Biochemist: The target is phosphoribosyl-AMP cyclohydrolase from Neisseria meningitidis.

Target sequence: MDKNLLEAVKFDEKGLVCAIAQDAETKRVLMVAWMNAEALQKTVETGFAHYYSRSRQKQWMKGEESGHTQKVRELRLDCDGDAIVMLIAQNGGIACHTGRESCFYKVWRGSAWETADAVLKDEKEIYGSTH

Starting minibinder: GSESFEDWLDPEMMNDPDIVPVPGAELSDDEIKLLARAMKESPDGKRARRVAAALIKKAAEKS

In silico complex, binder last:
Amino acid sequence: MDKNLLEAVKFDEKGLVCAIAQDAETKRVLMVAWMNAEALQKTVETGFAHYYSRSRQKQWMKGEESGHTQKVRELRLDCDGDAIVMLIAQNGGIACHTGRESCFYKVWRGSAWETADAVLKDEKEIYGSTH
Amino acid sequence: GSESFEDWLDPEMMNDPDIVPVPGAELSDDEIKLLARAMKESPDGKRARRVAAALIKKAAEKS
Repeated sequence: MDKNLLEAVKFDEKGLVCAIAQDAETKRVLMVAWMNAEALQKTVETGFAHYYSRSRQKQWMKGEESGHTQKVRELRLDCDGDAIVMLIAQNGGIACHTGRESCFYKVWRGSAWETADAVLKDEKEIYGSTH
Repeated sequence: GSESFEDWLDPEMMNDPDIVPVPGAELSDDEIKLLARAMKESPDGKRARRVAAALIKKAAEKS
């Protein structure tokens, strides 16, 4: 378990945190669900969104069976620590629109949560290079 | 990527009250926080579904 990842998150009394999936390119919200600590850890480890279902009492990976997986480009935690937003790349490309002015989120940078500043980065200029 | 929202859904999502599908709405960070709050306040997902529907309708009405 990554202590830095988990310690910042305020899981509720059932060990869950609200998780929102948002398309990284279009910014369209795709779904809202729950994560437990294991789901969050697996999401970071695999790069694909994992959730927890209370009704099924089971952690699950979105799209594992159907193929409609959610590749996580950016993992955000709100400043209160009680909601996660995942920016999802649906087609495997990189489309990042993270430079919001009213950003009160922490962003997971691989080893630590960092506060997203109001400083705007034009990710289009940086991202415009062909991959 | 929002052309066929139902094609995107896993079958398990259709029957799980803990999962709130949001059909392709562009929401601000503040609106996302409202949705997260609604989910916390009503863990059965009913408030989150109502908030999502209202936000989707509002987004469709913006000029």

Structural biologist: Every structure and binding outcome here is computed, not measured.

Biochemist: Does mutating the binder's aspartate 10 to alanine, valine 22 to lysine and leucine 27 to valine make it outperform the start?

Structural biologist: No, it is predicted to underperform badly, so the start remains our reference. Originally, Asp10 forms a salt bridge with target Lys62, while Val22 and Leu27 cover target Val29. The variant has no reliable placement, so blaming the loss of these contacts is an inference.

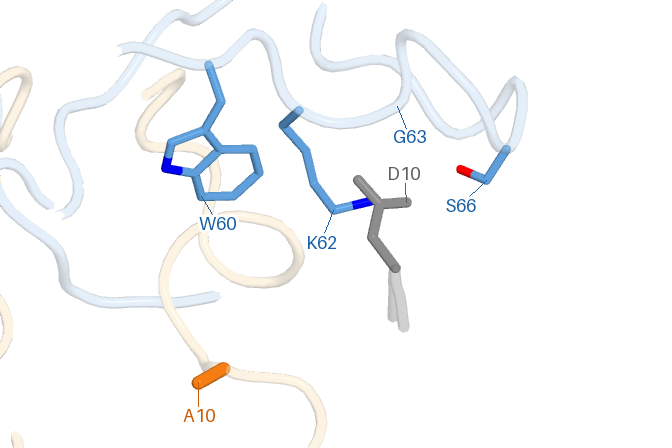
Aspartate 10 to alanine, old side chain gray and new orange, with target Trp60, Lys62 and Ser66 in blue. In every panel, a dashed line is a polar contact in that particular model; the description keeps to bonds found in a majority of the models.

Biochemist: Explain what aspartate 10 to asparagine, aspartate 18 to glutamine and alanine 25 to glutamine do.

Structural biologist: They greatly impair predicted binding, leaving the pose uncertain. The aspartates pair with target Lys62 and Arg54 respectively, and neutral amides cannot replace those salt bridges.

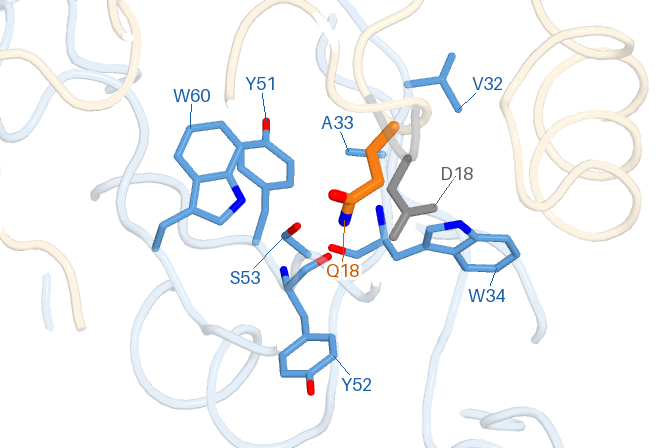
Aspartate 18 to glutamine, with target Trp34, Ser53 and Trp60.

Biochemist: Is binding better after methionine 13 to glutamate and glutamate 26 to lysine?

Structural biologist: Better, the model says, and this becomes the reference. Met13 lay against target Met31, Trp60 and Lys62. Glu13 gives up Met31 but hydrogen-bonds to Trp60 and forms a salt bridge with Lys62. Binder position 26 stays peripheral, so Glu13 seems the likelier contributor, though the step doesn't isolate it.

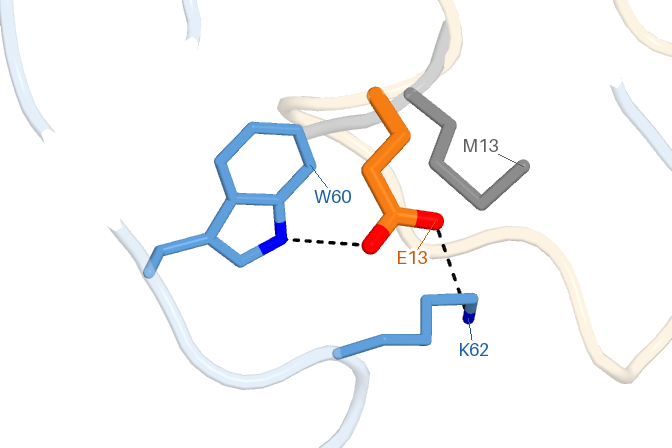
Methionine 13 to glutamate, with target Trp60 and Lys62.

Biochemist: Does the variant with phenylalanine 5 to aspartate, lysine 26 to arginine and leucine 35 to lysine outperform that reference?

Structural biologist: No, it is predicted to fall far short, with no dependable pose. Binder positions 5 and 26 only graze the target beforehand, but Leu35 rests on target Val32, where a charge is probably unwelcome.

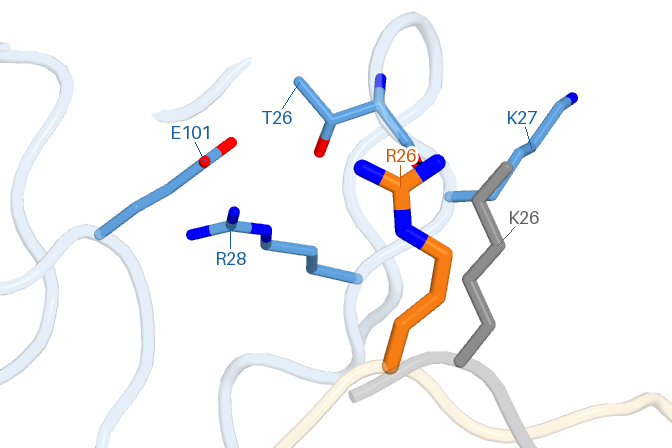
Lysine 26 to arginine, with target Thr26, Lys27 and Arg28.

Biochemist: What do glutamate 3 to tyrosine, proline 17 to asparagine and lysine 40 to histidine do?

Structural biologist: They severely impair modelled binding, and the new contacts are unclear. Glu3 has no stable partner, Pro17 meets target Ser55, and Lys40 pairs with target Asp82. Mostly neutral histidine may forfeit that salt bridge, and losing proline may loosen the loop.

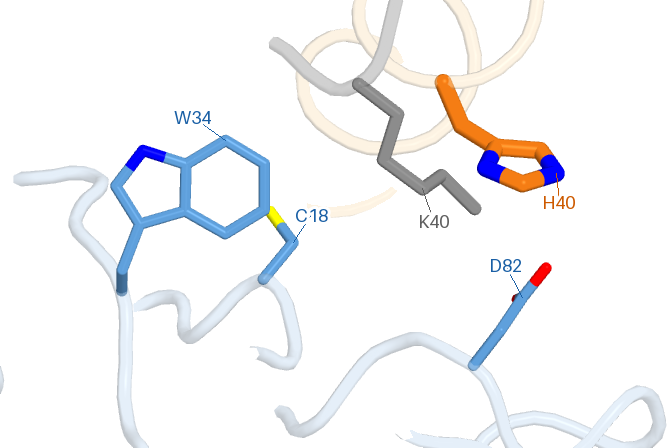
Lysine 40 to histidine, with target Cys18, Trp34 and Asp82.

Biochemist: Is binding better after isoleucine 19 to leucine, alanine 25 to tyrosine and lysine 40 to alanine?

Structural biologist: No, it's predicted to be worse. Leu19 adds contact with target Met31, and Tyr25 makes a backbone hydrogen bond to target Val29. However, Ala40 loses the salt bridge to target Asp82 and most contact with target Trp34, which may outweigh those gains.

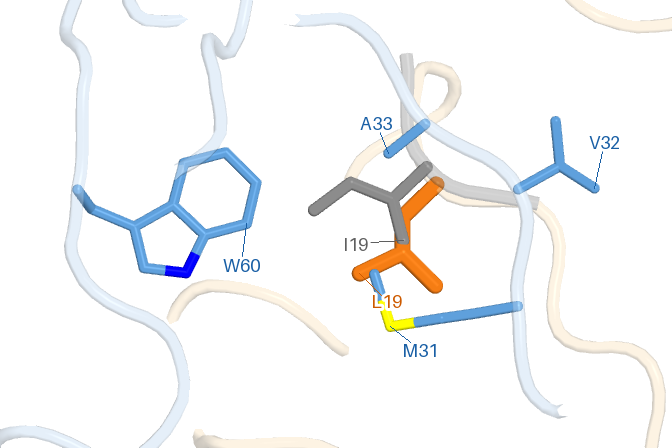
Isoleucine 19 to leucine, with target Met31 and Trp60.

Biochemist: Do aspartate 7 to leucine, valine 22 to leucine and leucine 35 to phenylalanine beat the reference?

Structural biologist: No, the variant underperforms in the prediction. Leu22 and Phe35 keep their predecessors' partners. Leu7 drops a backbone hydrogen bond to target His68 and settles on target Leu30 and Met31, which binder Trp8 vacates. The added leucine seems merely to displace existing packing.

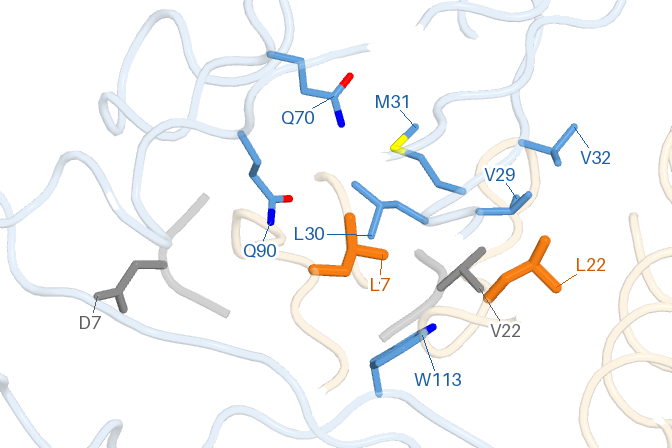
Valine 22 to leucine and aspartate 7 to leucine, with target Val29, Leu30 and Met31.

Biochemist: Explain the effect of glutamate 13 to phenylalanine with isoleucine 32 to glutamine.

Structural biologist: They impair predicted binding. Phe13 lies against target Trp60 but loses the hydrogen bond to it and the salt bridge to target Lys62. Polar Gln32 keeps target Val29 but loses target Ile20. Either loss could matter.

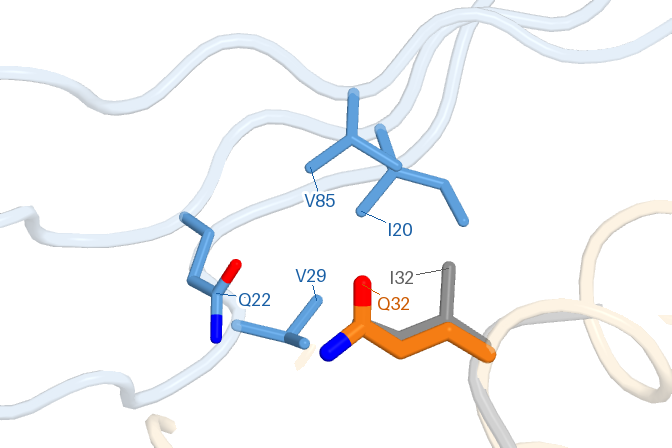
Isoleucine 32 to glutamine, with target Ile20 and Val29.

Biochemist: Is binding better after serine 2 to proline and proline 23 to glycine, or not?

Structural biologist: Far better, by the prediction, and both mutations enter the reference. Gly23 gains a backbone hydrogen bond with target Leu30, plausibly because glycine offers the amide hydrogen and flexibility that proline lacks. Binder Phe5 also reaches Leu30, while binder Trp8 shifts from target Leu30 and Met31 to His68. Pro2 makes no lasting contact, though it could contribute indirectly.

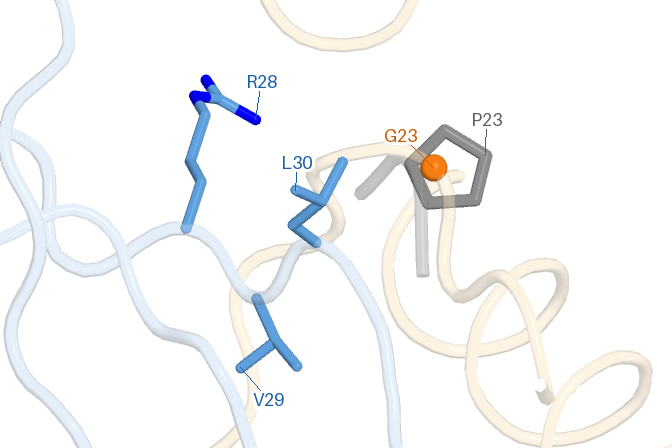
Proline 23 to glycine, with target Arg28, Val29 and Leu30.

Biochemist: Does valine 22 to isoleucine with methionine 39 to leucine outperform that design?

Structural biologist: No, it is expected to underperform. Ile22 adds contact with target Val32, but Leu39 loses target Val32 and Ala33, keeping Cys18 and Trp34. Flexible methionine may span that patch better than branched leucine.

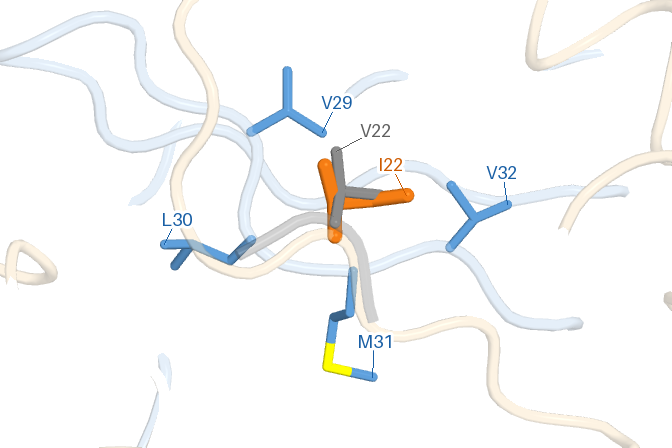
Valine 22 to isoleucine, with target Val29 through Val32.

Biochemist: What do aspartate 18 to threonine and valine 22 to lysine do to binding?

Structural biologist: They sharply impair it in the model, which gives no trustworthy arrangement. Threonine cannot reproduce Asp18's salt bridge to target Arg54, and lysine would bring charge among the target's nonpolar Val29, Leu30 and Met31.

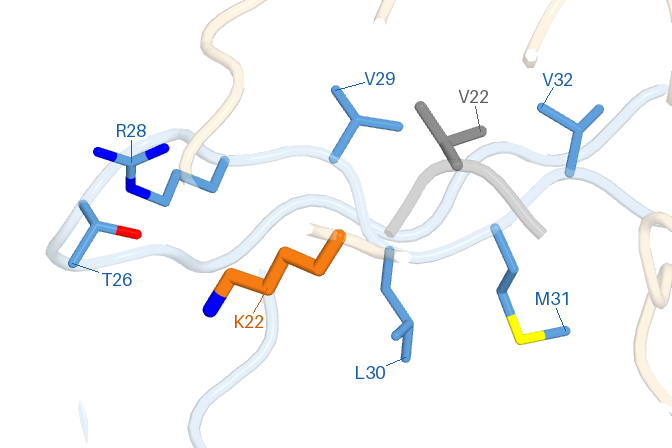
Valine 22 to lysine, with target Val29, Leu30 and Met31.

Biochemist: Is binding better after valine 20 to phenylalanine and isoleucine 32 to alanine?

Structural biologist: No, it's computed to be much worse, with the placement unresolved. A bulky ring might disturb Val20's backbone pairing with target Val32, while alanine is probably too short to cover target Ile20 and Val29 as Ile32 does.

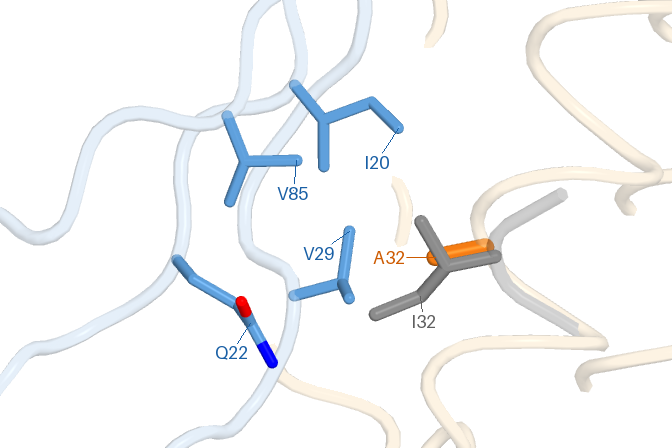
Isoleucine 32 to alanine, with target Ile20 and Val29.

Biochemist: Do aspartate 7 to glycine, aspartate 18 to leucine and glycine 24 to alanine outperform the reference?

Structural biologist: No, predicted binding is far weaker. Leu18 still touches target Arg54 but loses the salt bridge, the hydrogen bonds to the target backbone and contact with target Trp34. That looks like the main cost, since Gly7 stays marginal and Ala24 keeps its backbone bond to target Val29, though not to Arg28.

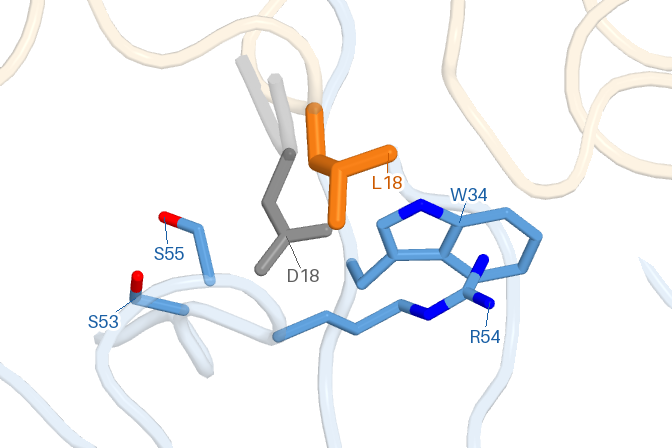
Aspartate 18 to leucine, with target Trp34, Arg54 and Ser55.

Biochemist: Explain what phenylalanine 5 to isoleucine and aspartate 18 to proline do.

Structural biologist: They heavily impair predicted binding, and no convincing pose emerges. Isoleucine may not match Phe5's fit against target Asp23 and Leu30. Proline removes the charge facing target Arg54 and may distort the loop.

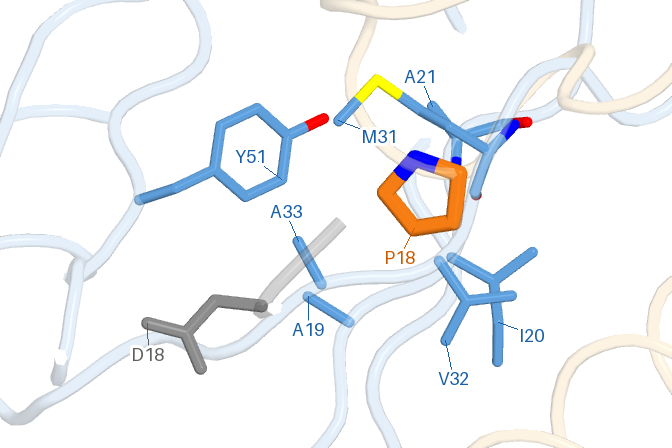
Aspartate 18 to proline, with target Met31, Val32 and Ala33.

Biochemist: Is binding better after phenylalanine 5 to tyrosine, aspartate 10 to threonine and lysine 58 to arginine?

Structural biologist: Yes, it's predicted to be better, and this becomes the reference. Tyr5 keeps target Leu30, adds target Arg28 and hydrogen-bonds to target Thr26, suggesting that a ring with a polar tip suits this spot. Thr10 gives up hydrogen bonds to target Ser66 and His68, and Arg58 has no consistent partner. The individual effects aren't separated.

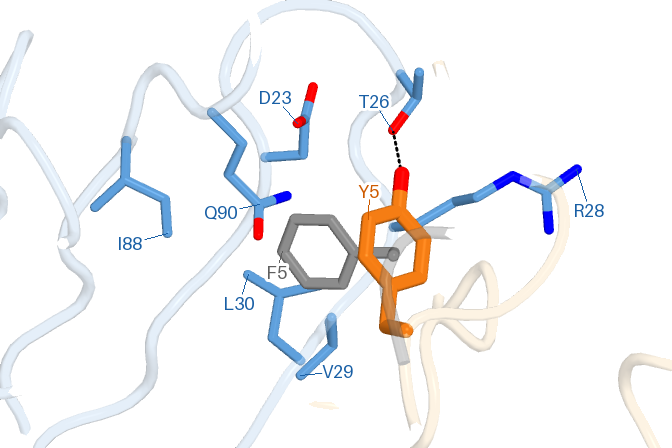
Phenylalanine 5 to tyrosine, with target Thr26, Arg28 and Leu30.

Biochemist: Does proline 21 to methionine with alanine 25 to tyrosine outperform that reference?

Structural biologist: No, it is predicted to underperform greatly. Local contacts don't explain why: binder position 21 still skims target Leu30 and Met31, and position 25 keeps its backbone bond to target Val29. Binder Tyr5 loses its contacts, however, suggesting an indirect disturbance.

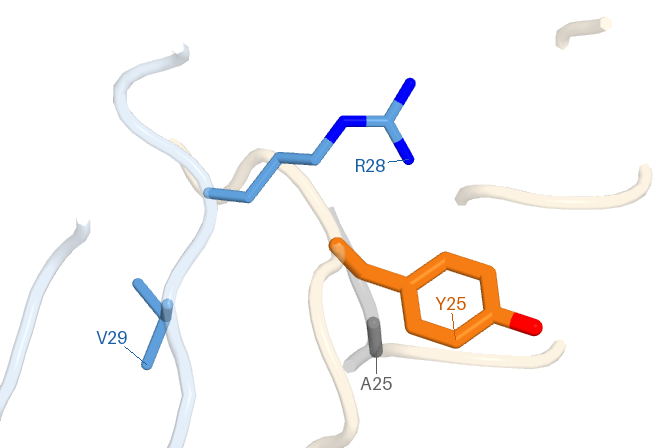
Alanine 25 to tyrosine, with target Arg28 and Val29.

Biochemist: Which design is best overall?

Structural biologist: The one carrying Pro2, Tyr5, Thr10, Glu13, Gly23, Lys26 and Arg58. It is predicted to bind far better than the start, with a confidently modelled interface.

Its sequence: GPESYEDWLTPEEMNDPDIVPVGGAKLSDDEIKLLARAMKESPDGKRARRVAAALIKRAAEKS

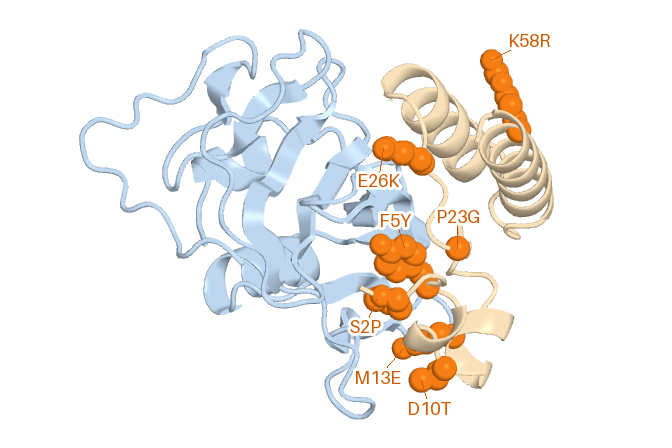
The final complex, target pale blue and binder pale orange, with side chains that differ from the start as orange spheres.

Biochemist: So what does this target want from a binder?

Structural biologist: The predictions favor a binder loop, positions 20 to 25, that pairs its backbone with the target strand from Arg28 to Val32, using valines at 20 and 22, glycines at 23 and 24, and alanine at 25. Binder Leu27, Ile32, Leu35 and Met39 supply hydrophobic cover, with Ile19 and aromatic Tyr5 and Trp8 extending the interface. Around these, binder Glu13, Asp18 and Lys40 complement the charges of target Lys62, Arg54 and Asp82 respectively.

They disfavor removing those charges, putting lysine at binder positions 22 or 35, making 32 small or polar, and adding bulk at 20 to 25. Since the mutations all come in combinations, each single-position preference remains an inference.